Client: What chemical problem does this site pose? The target is a DUF2383 domain-containing protein from Bacteroidota, possibly just one domain of it.

Target sequence: MSKSNSNIALMEKLLTHLKNTKLHYLKAADHANRSERKRFFNQQAMLRNRFFQEILSELQNLGIEFDDLIISRFNFDQLLISSIDTLKLPAVEKCLEADKVLLEHYETLLDDSFKKEKFLQHKSSIEVAIEQNMVLSMHYQKKNINL

Starting binder sequence: SKELEAQKEEFLKRYDEQVAEARKKIEEKIKTASPKERKKVEKLLKDFNEHSEELRSELIGGFNEDIAKGEKDVDVDDLLSMVNEIFQLFLPQL

Predicted starting complex, target first:
Amino acid sequence: MSKSNSNIALMEKLLTHLKNTKLHYLKAADHANRSERKRFFNQQAMLRNRFFQEILSELQNLGIEFDDLIISRFNFDQLLISSIDTLKLPAVEKCLEADKVLLEHYETLLDDSFKKEKFLQHKSSIEVAIEQNMVLSMHYQKKNINL
Amino acid sequence: SKELEAQKEEFLKRYDEQVAEARKKIEEKIKTASPKERKKVEKLLKDFNEHSEELRSELIGGFNEDIAKGEKDVDVDDLLSMVNEIFQLFLPQL
Repeated sequence: MSKSNSNIALMEKLLTHLKNTKLHYLKAADHANRSERKRFFNQQAMLRNRFFQEILSELQNLGIEFDDLIISRFNFDQLLISSIDTLKLPAVEKCLEADKVLLEHYETLLDDSFKKEKFLQHKSSIEVAIEQNMVLSMHYQKKNINL
Repeated sequence: SKELEAQKEEFLKRYDEQVAEARKKIEEKIKTASPKERKKVEKLLKDFNEHSEELRSELIGGFNEDIAKGEKDVDVDDLLSMVNEIFQLFLPQL
């Protein structure tokens, strides 16, 4: 099996995780009660959507059309939506967990034989979001403790 | 075309095994869930059963289309790997 075929399969999985994290951020934005946090969550959702489109563009550059993708041929959306509604964690922690899984997939894709500057920038942006959510998560925990 | 029919049968067997494994893990979570959490996990189980059956029908349709064309556009192992990826999103959420 060639490394090119393996990277294509990894990029298809990445598309699923980008959609998953986008949905988590949209859910968090819906539940945010402060405008600054709602704006942050919506911006993160938009960023994951942009990354999704950039991964699709790379697949097209490799000769893989959207209509040929597993996620285009089969509808996984209802399973994804169902999984989001069962989370126990605060919305910030849900986004943090989803971003950590997403980051792991970027780390798997980005090896010595496949290092693309654009995707390294995606990874960096996700790392920044993880740090920001860690700060927000600590604030939430302090607030709940002081109840 | 015989080869495609055999691949379809093997895929559905492996798909059903993955569904059963995921369902079992959700059912085990129900046993340990608090009363408040139990209602949510039971809804998840119902949704999982419904949507995994709907997806199964779509997968059969896709294989039948490929068989009618006499060619296959999707690798069985890649398809099963994607299915497993989706099911794994359920498990960490429990």

Consultant: A binder has to cover greasy side chains while accommodating the charges around them. The target exposes I70, F74, F76, L79 and L80, bordered by polar and charged residues including K13, H17, R73 and K88. Our minibinder meets them mainly with its second and third helices. Every structure and outcome here is a prediction, with no measured affinity behind it.

Client: Call the best design so far the template, with all substitutions made in the binder. How does the mutant L55K with S81Y fare?

Consultant: It scores far below the template, with no reliable binding pose. Binder L55 lies against target F76, and binder S81 hydrogen-bonds to target K13. Lysine brings charge to a nonpolar contact and tyrosine may crowd a polar one, so either could be responsible.

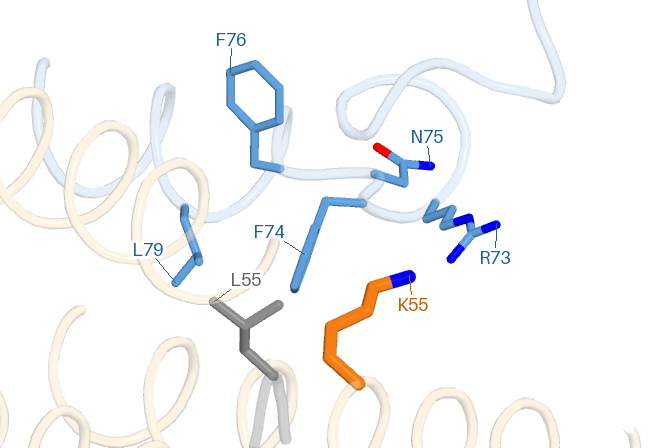
L55K near target F74, F76 and L79, with the old side chain gray, the new one orange and target residues blue. Throughout, dashed lines are the polar contacts of just the one model drawn; the description keeps to bonds found in a majority of the models.

Client: What about H51F with L94F?

Consultant: That scores below the template. Binder position 51, in helix 2, moves from target Q78 and L79 to S82 and S83, and the shifted binder loses its L55 contact with target F76. Phenylalanine cannot hydrogen-bond to those serines, which may matter. Neither residue at binder position 94 steadily touches the target.

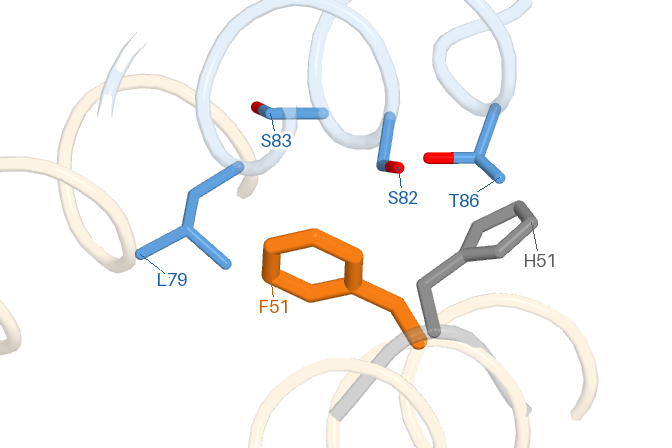
H51F by target L79, S82 and S83, with the old binder laid onto the new pose.

Client: And K40L with I86V?

Consultant: The mutant scores level with the template, which stays. Binder position 40 has little contact either way. In helix 3, the smaller valine lets go of target T16 and L80 but keeps F76 and L79, suggesting that those two are the more important partners.

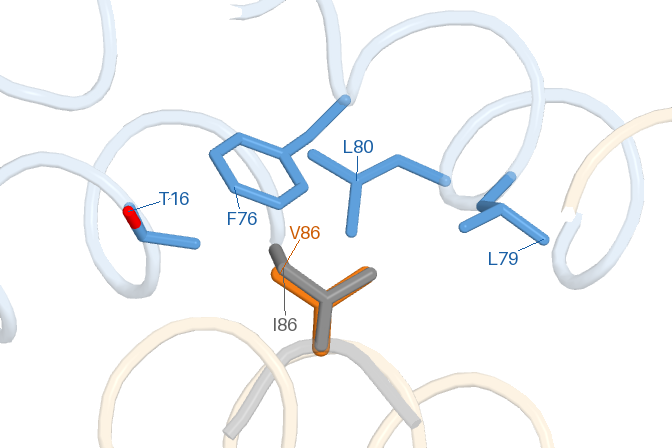
I86V among target T16, F76, L79 and L80.

Client: Suppose we combine D66W, L89Y and Q93Y.

Consultant: The result scores far below the template, and no dependable pose emerges. Binder D66 gives up a salt bridge to target R73, while tyrosines replace a leucine touching target N20 and a peripheral glutamine. Three large rings may be too much bulk, but none can be singled out.

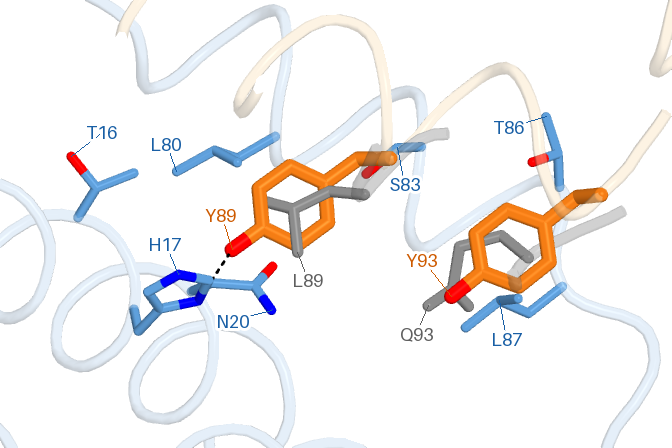
L89Y and Q93Y near target N20, S83, T86 and L87.

Client: How does H51F do alongside E85V?

Consultant: Below the template is where it scores. Valine touches target T16 and H17 but loses the glutamate's salt bridge to K13 and hydrogen bonds to H17 and H105. The ring at binder position 51 meets target S83 and T86. The pose shifts much as in the earlier H51F mutant, casting suspicion on that shared substitution.

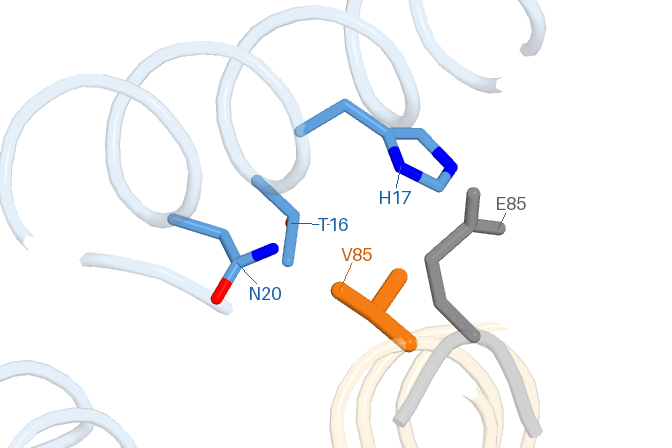
E85V by target T16, H17 and N20, with the old binder laid onto the new pose.

Client: What happens with D66M and D73N?

Consultant: This pair scores above the template and replaces it. Methionine, in helix 2, trades a salt bridge with target R73 for packing against R73 and F74. The loop asparagine makes a backbone hydrogen bond with R73, and binder F63 now reaches target F74. Better coverage of that ring plausibly helps, though the substitutions share the credit.

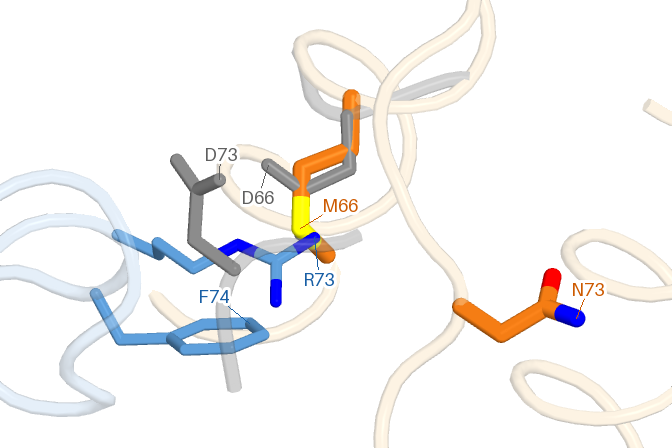
D66M and D73N by target R73 and F74, with the old binder laid onto the new pose.

Client: From that template, what do E85F, I86K and F90H give?

Consultant: A mutant that scores far below it, without a credible pose. Binder E85 loses its polar bonds, lysine replaces the isoleucine on target F76 and L79, and a more polar ring replaces the one spanning target L79 to T86. Burying a charge seems especially costly, but it is not isolated here.

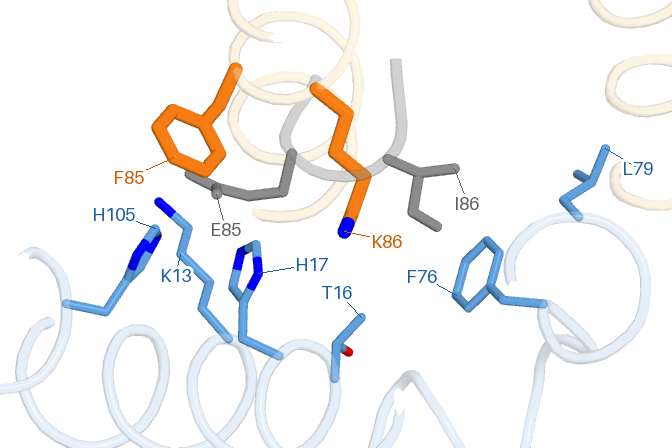
E85F and I86K near target K13, H17, F76 and L79, with the mutant laid onto the earlier pose.

Client: Take L59F, E85L and L89G.

Consultant: Together they score far below the template. The pose shifts, and binder position 59 keeps target F74 but exchanges F76 for L79. Leucine 85 meets target T16, H17 and N20 without the glutamate's polar bonds. Glycine gives up packing on target N20 for a backbone hydrogen bond with K94, and may also loosen helix 3.

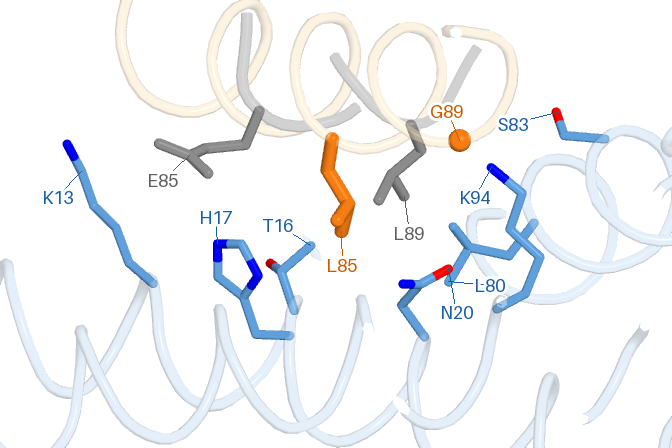
E85L and L89G near target T16, H17, N20 and K94.

Client: Where does E58W with M66V land?

Consultant: It scores far below the template. Tryptophan reaches target Q78 and L79, where the glutamate only grazed N75, but valine is too short to keep the methionine's hold on R73 and F74. Binder L59 also leaves target F74 and F76 as the pose moves. Uncovering those rings probably outweighs the new packing.

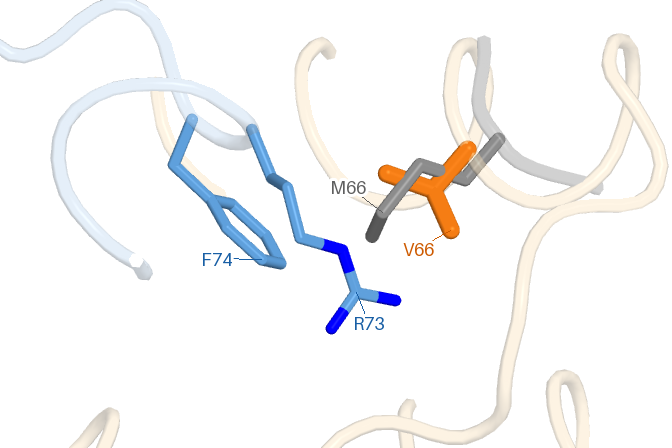
M66V by target R73 and F74, with the old binder laid onto the new pose.

Client: And E58A with E85N?

Consultant: This one also scores far below the template, with no trustworthy pose. Binder E58 has little contact to lose. Asparagine at 85 is shorter than glutamate and uncharged, so it cannot keep the salt bridge to target K13 and offers little nonpolar surface in exchange. That is the likelier cause.

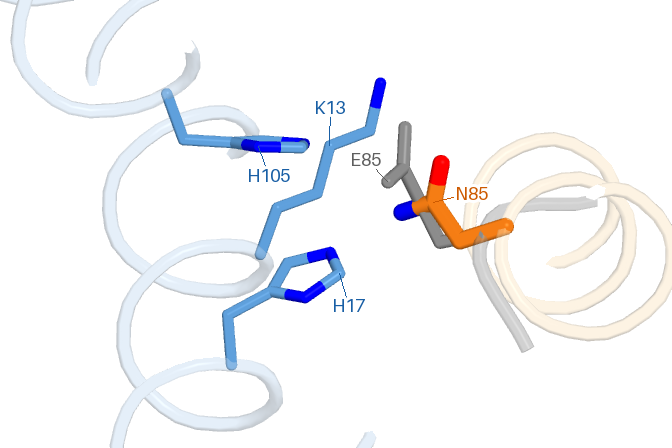
E85N near target K13, H17 and H105, with the mutant laid onto the earlier pose.

Client: What if E58A comes with M82R and F90L?

Consultant: The mutant scores far below the template and finds no convincing placement. Binder M82 nestles among target E12, K13, T16, I70 and F76, where arginine would put charge beside both a lysine and greasy groups. Leucine at 90 also offers less surface than the ring. Blame cannot be divided.

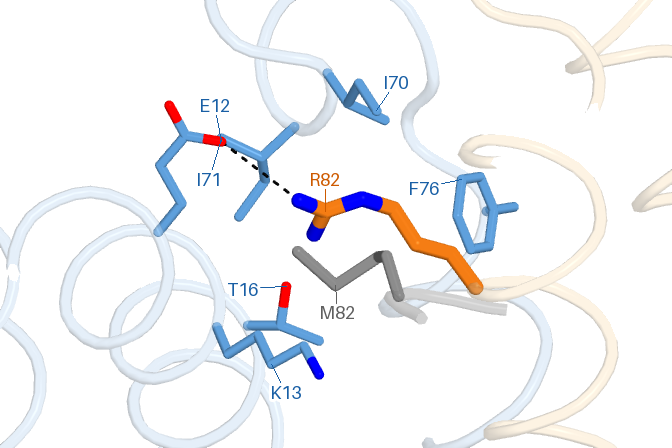
M82R among target E12, K13, T16, I70 and F76.

Client: How about G62Q, E85M and L94Q?

Consultant: They score above the template, and all three carry forward. Glutamine 62, in helix 2, lies against target F74 and N75 and hydrogen-bonds to the N75 backbone, a region the glycine hardly touched. Methionine 85 abandons the glutamate's polar bonds but spans target T16, H17, N20, F76 and L80, reaching nonpolar residues that valine and leucine do not. The pose shifts, letting binder H51 hydrogen-bond to target S83, while position 94 stays clear. Both new sets of contacts may contribute.

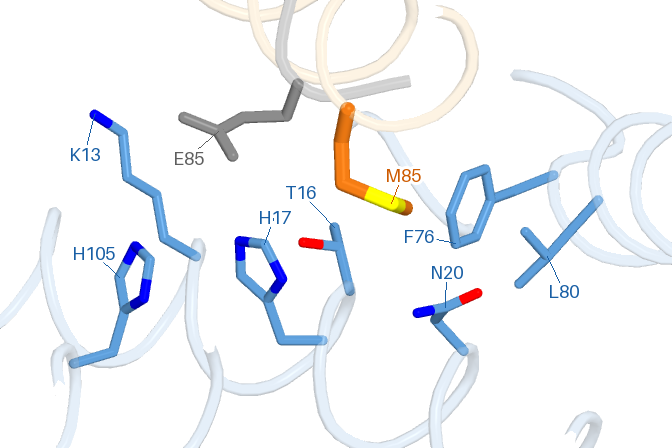
E85M among target K13, T16, H17, N20, F76 and L80.

Client: On that template, what do L59M, E71L and I86A do?

Consultant: They score far below it, leaving the pose unresolved. Binder L59 covers target F74 and L79, and binder E71 only brushes R73. Alanine at 86 probably leaves a hollow over target F76 and L79, though the other substitutions could add to the damage.

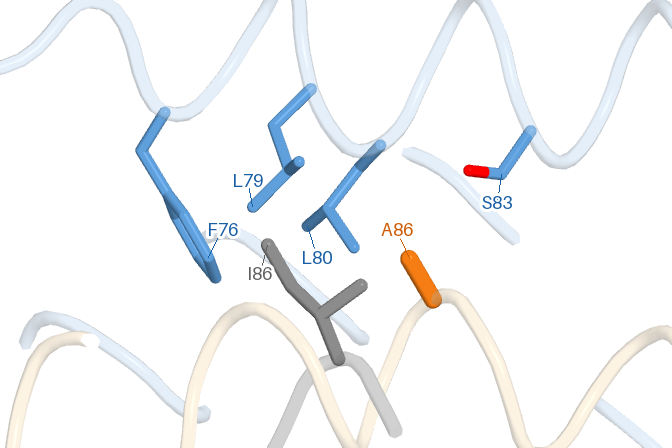
I86A near target F76, L79, L80 and S83.

Client: Consider K43E with N73P.

Consultant: That mutant scores above the template and takes its place. Binder K43 has no steady contact, whereas glutamate forms a salt bridge with target K88, and binder D47 joins in. Proline keeps the backbone hydrogen bond with target R73 and may stiffen the loop. Charge pairing is an appealing explanation, but neither substitution appears alone.

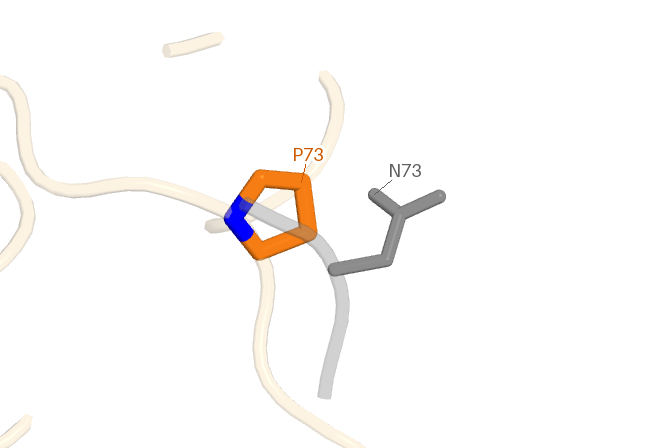
N73P, with no target residue close enough to be drawn.

Client: What follows from D47L, E65D and I86F?

Consultant: They score below the new template. Leucine 47 touches target T86 and L87 but forfeits the salt bridge to K88, and binder position 65 stays out of contact. Phenylalanine 86 adds target L80 and S83 to its partners, while binder L59 loses target F74. The lost charge pair or the extra bulk could be at fault.

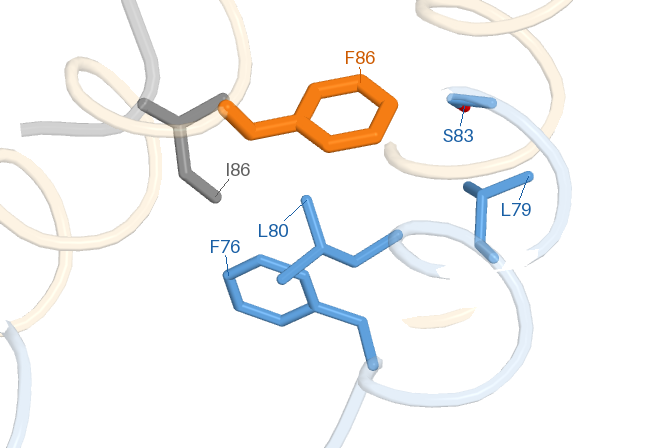
I86F among target F76, L79, L80 and S83.

Client: And I86F with P92A?

Consultant: This scores far below the template. The ring adds target L80 again, but binder M85 loses target F76 and binder F90 loses S83, so it may be displacing its neighbours. Alanine 92 merely grazes target E97, where proline had no steady contact. The contacts do not explain the size of the drop.

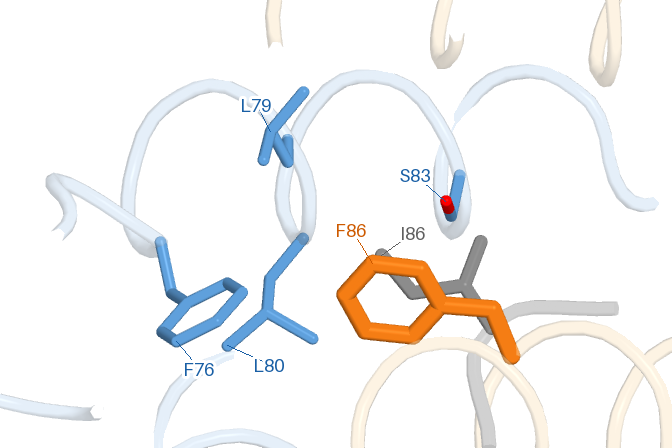
I86F beside target F76, L79 and L80.

Client: How do E71D, L79F and F90M fare?

Consultant: They score far below the template, and no pose can be trusted. Shortening binder E71 may break its present salt bridge with target R73. Binder L79 fits against target I70 and F74, where a ring could crowd, and methionine lacks the flat face that binder F90 lays on target S83, T86 and L87.

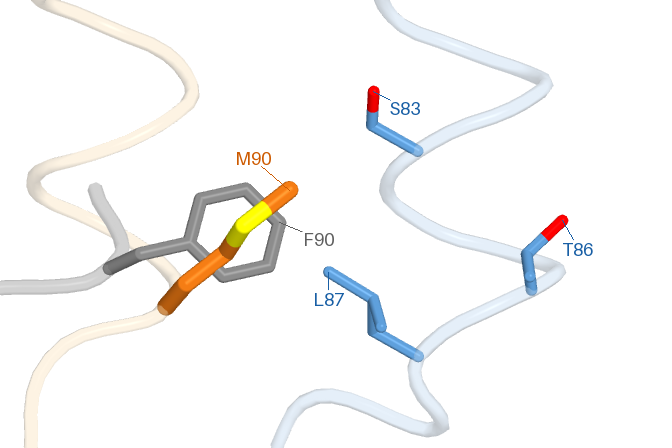
F90M near target S83, T86 and L87.

Client: Which design is best overall?

Consultant: The one carrying K43E, G62Q, D66M, D73P, E85M and L94Q. It scores far above the start, and its predicted interface is confident.

Final binder sequence: SKELEAQKEEFLKRYDEQVAEARKKIEEKIKTASPKERKKVEELLKDFNEHSEELRSELIGQFNEMIAKGEKPVDVDDLLSMVNMIFQLFLPQQ

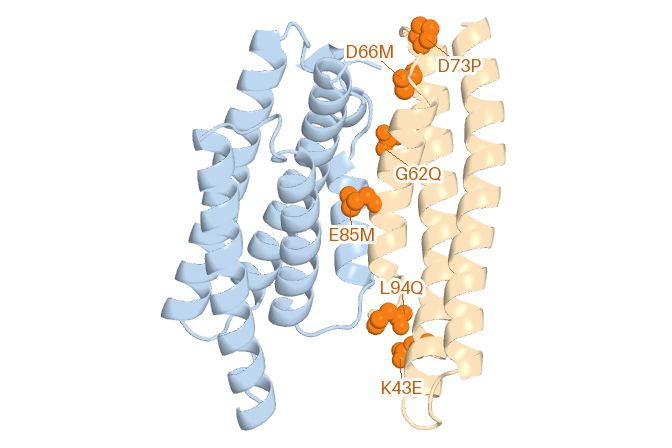
The final complex, with the target pale blue, the binder pale orange and side chains that differ from the start as orange spheres.

Client: So what does this target want from a binder?

Consultant: The predictions favor a close nonpolar cover for target F74, F76 and L79. Binder L59, F63, M66 and L79 surround F74, while L55, M82 and a medium branched residue at 86, isoleucine or valine, cover the other two. A long, flexible methionine at 85 reaches from target H17 to F76, and binder F90 lies across target S83, T86 and L87.

Around that core, they favor matched polar groups: binder acids at 43 and 47 for target K88, E71 for target R73, Q62 for the target's N75 backbone, and H51 for target S83 and T86. They disfavor designs with charges at binder positions 55, 82 or 86, phenylalanine at 51 or 86, alanine at 86, or valine at 66. Because substitutions always come in groups, each single-position preference remains an inference.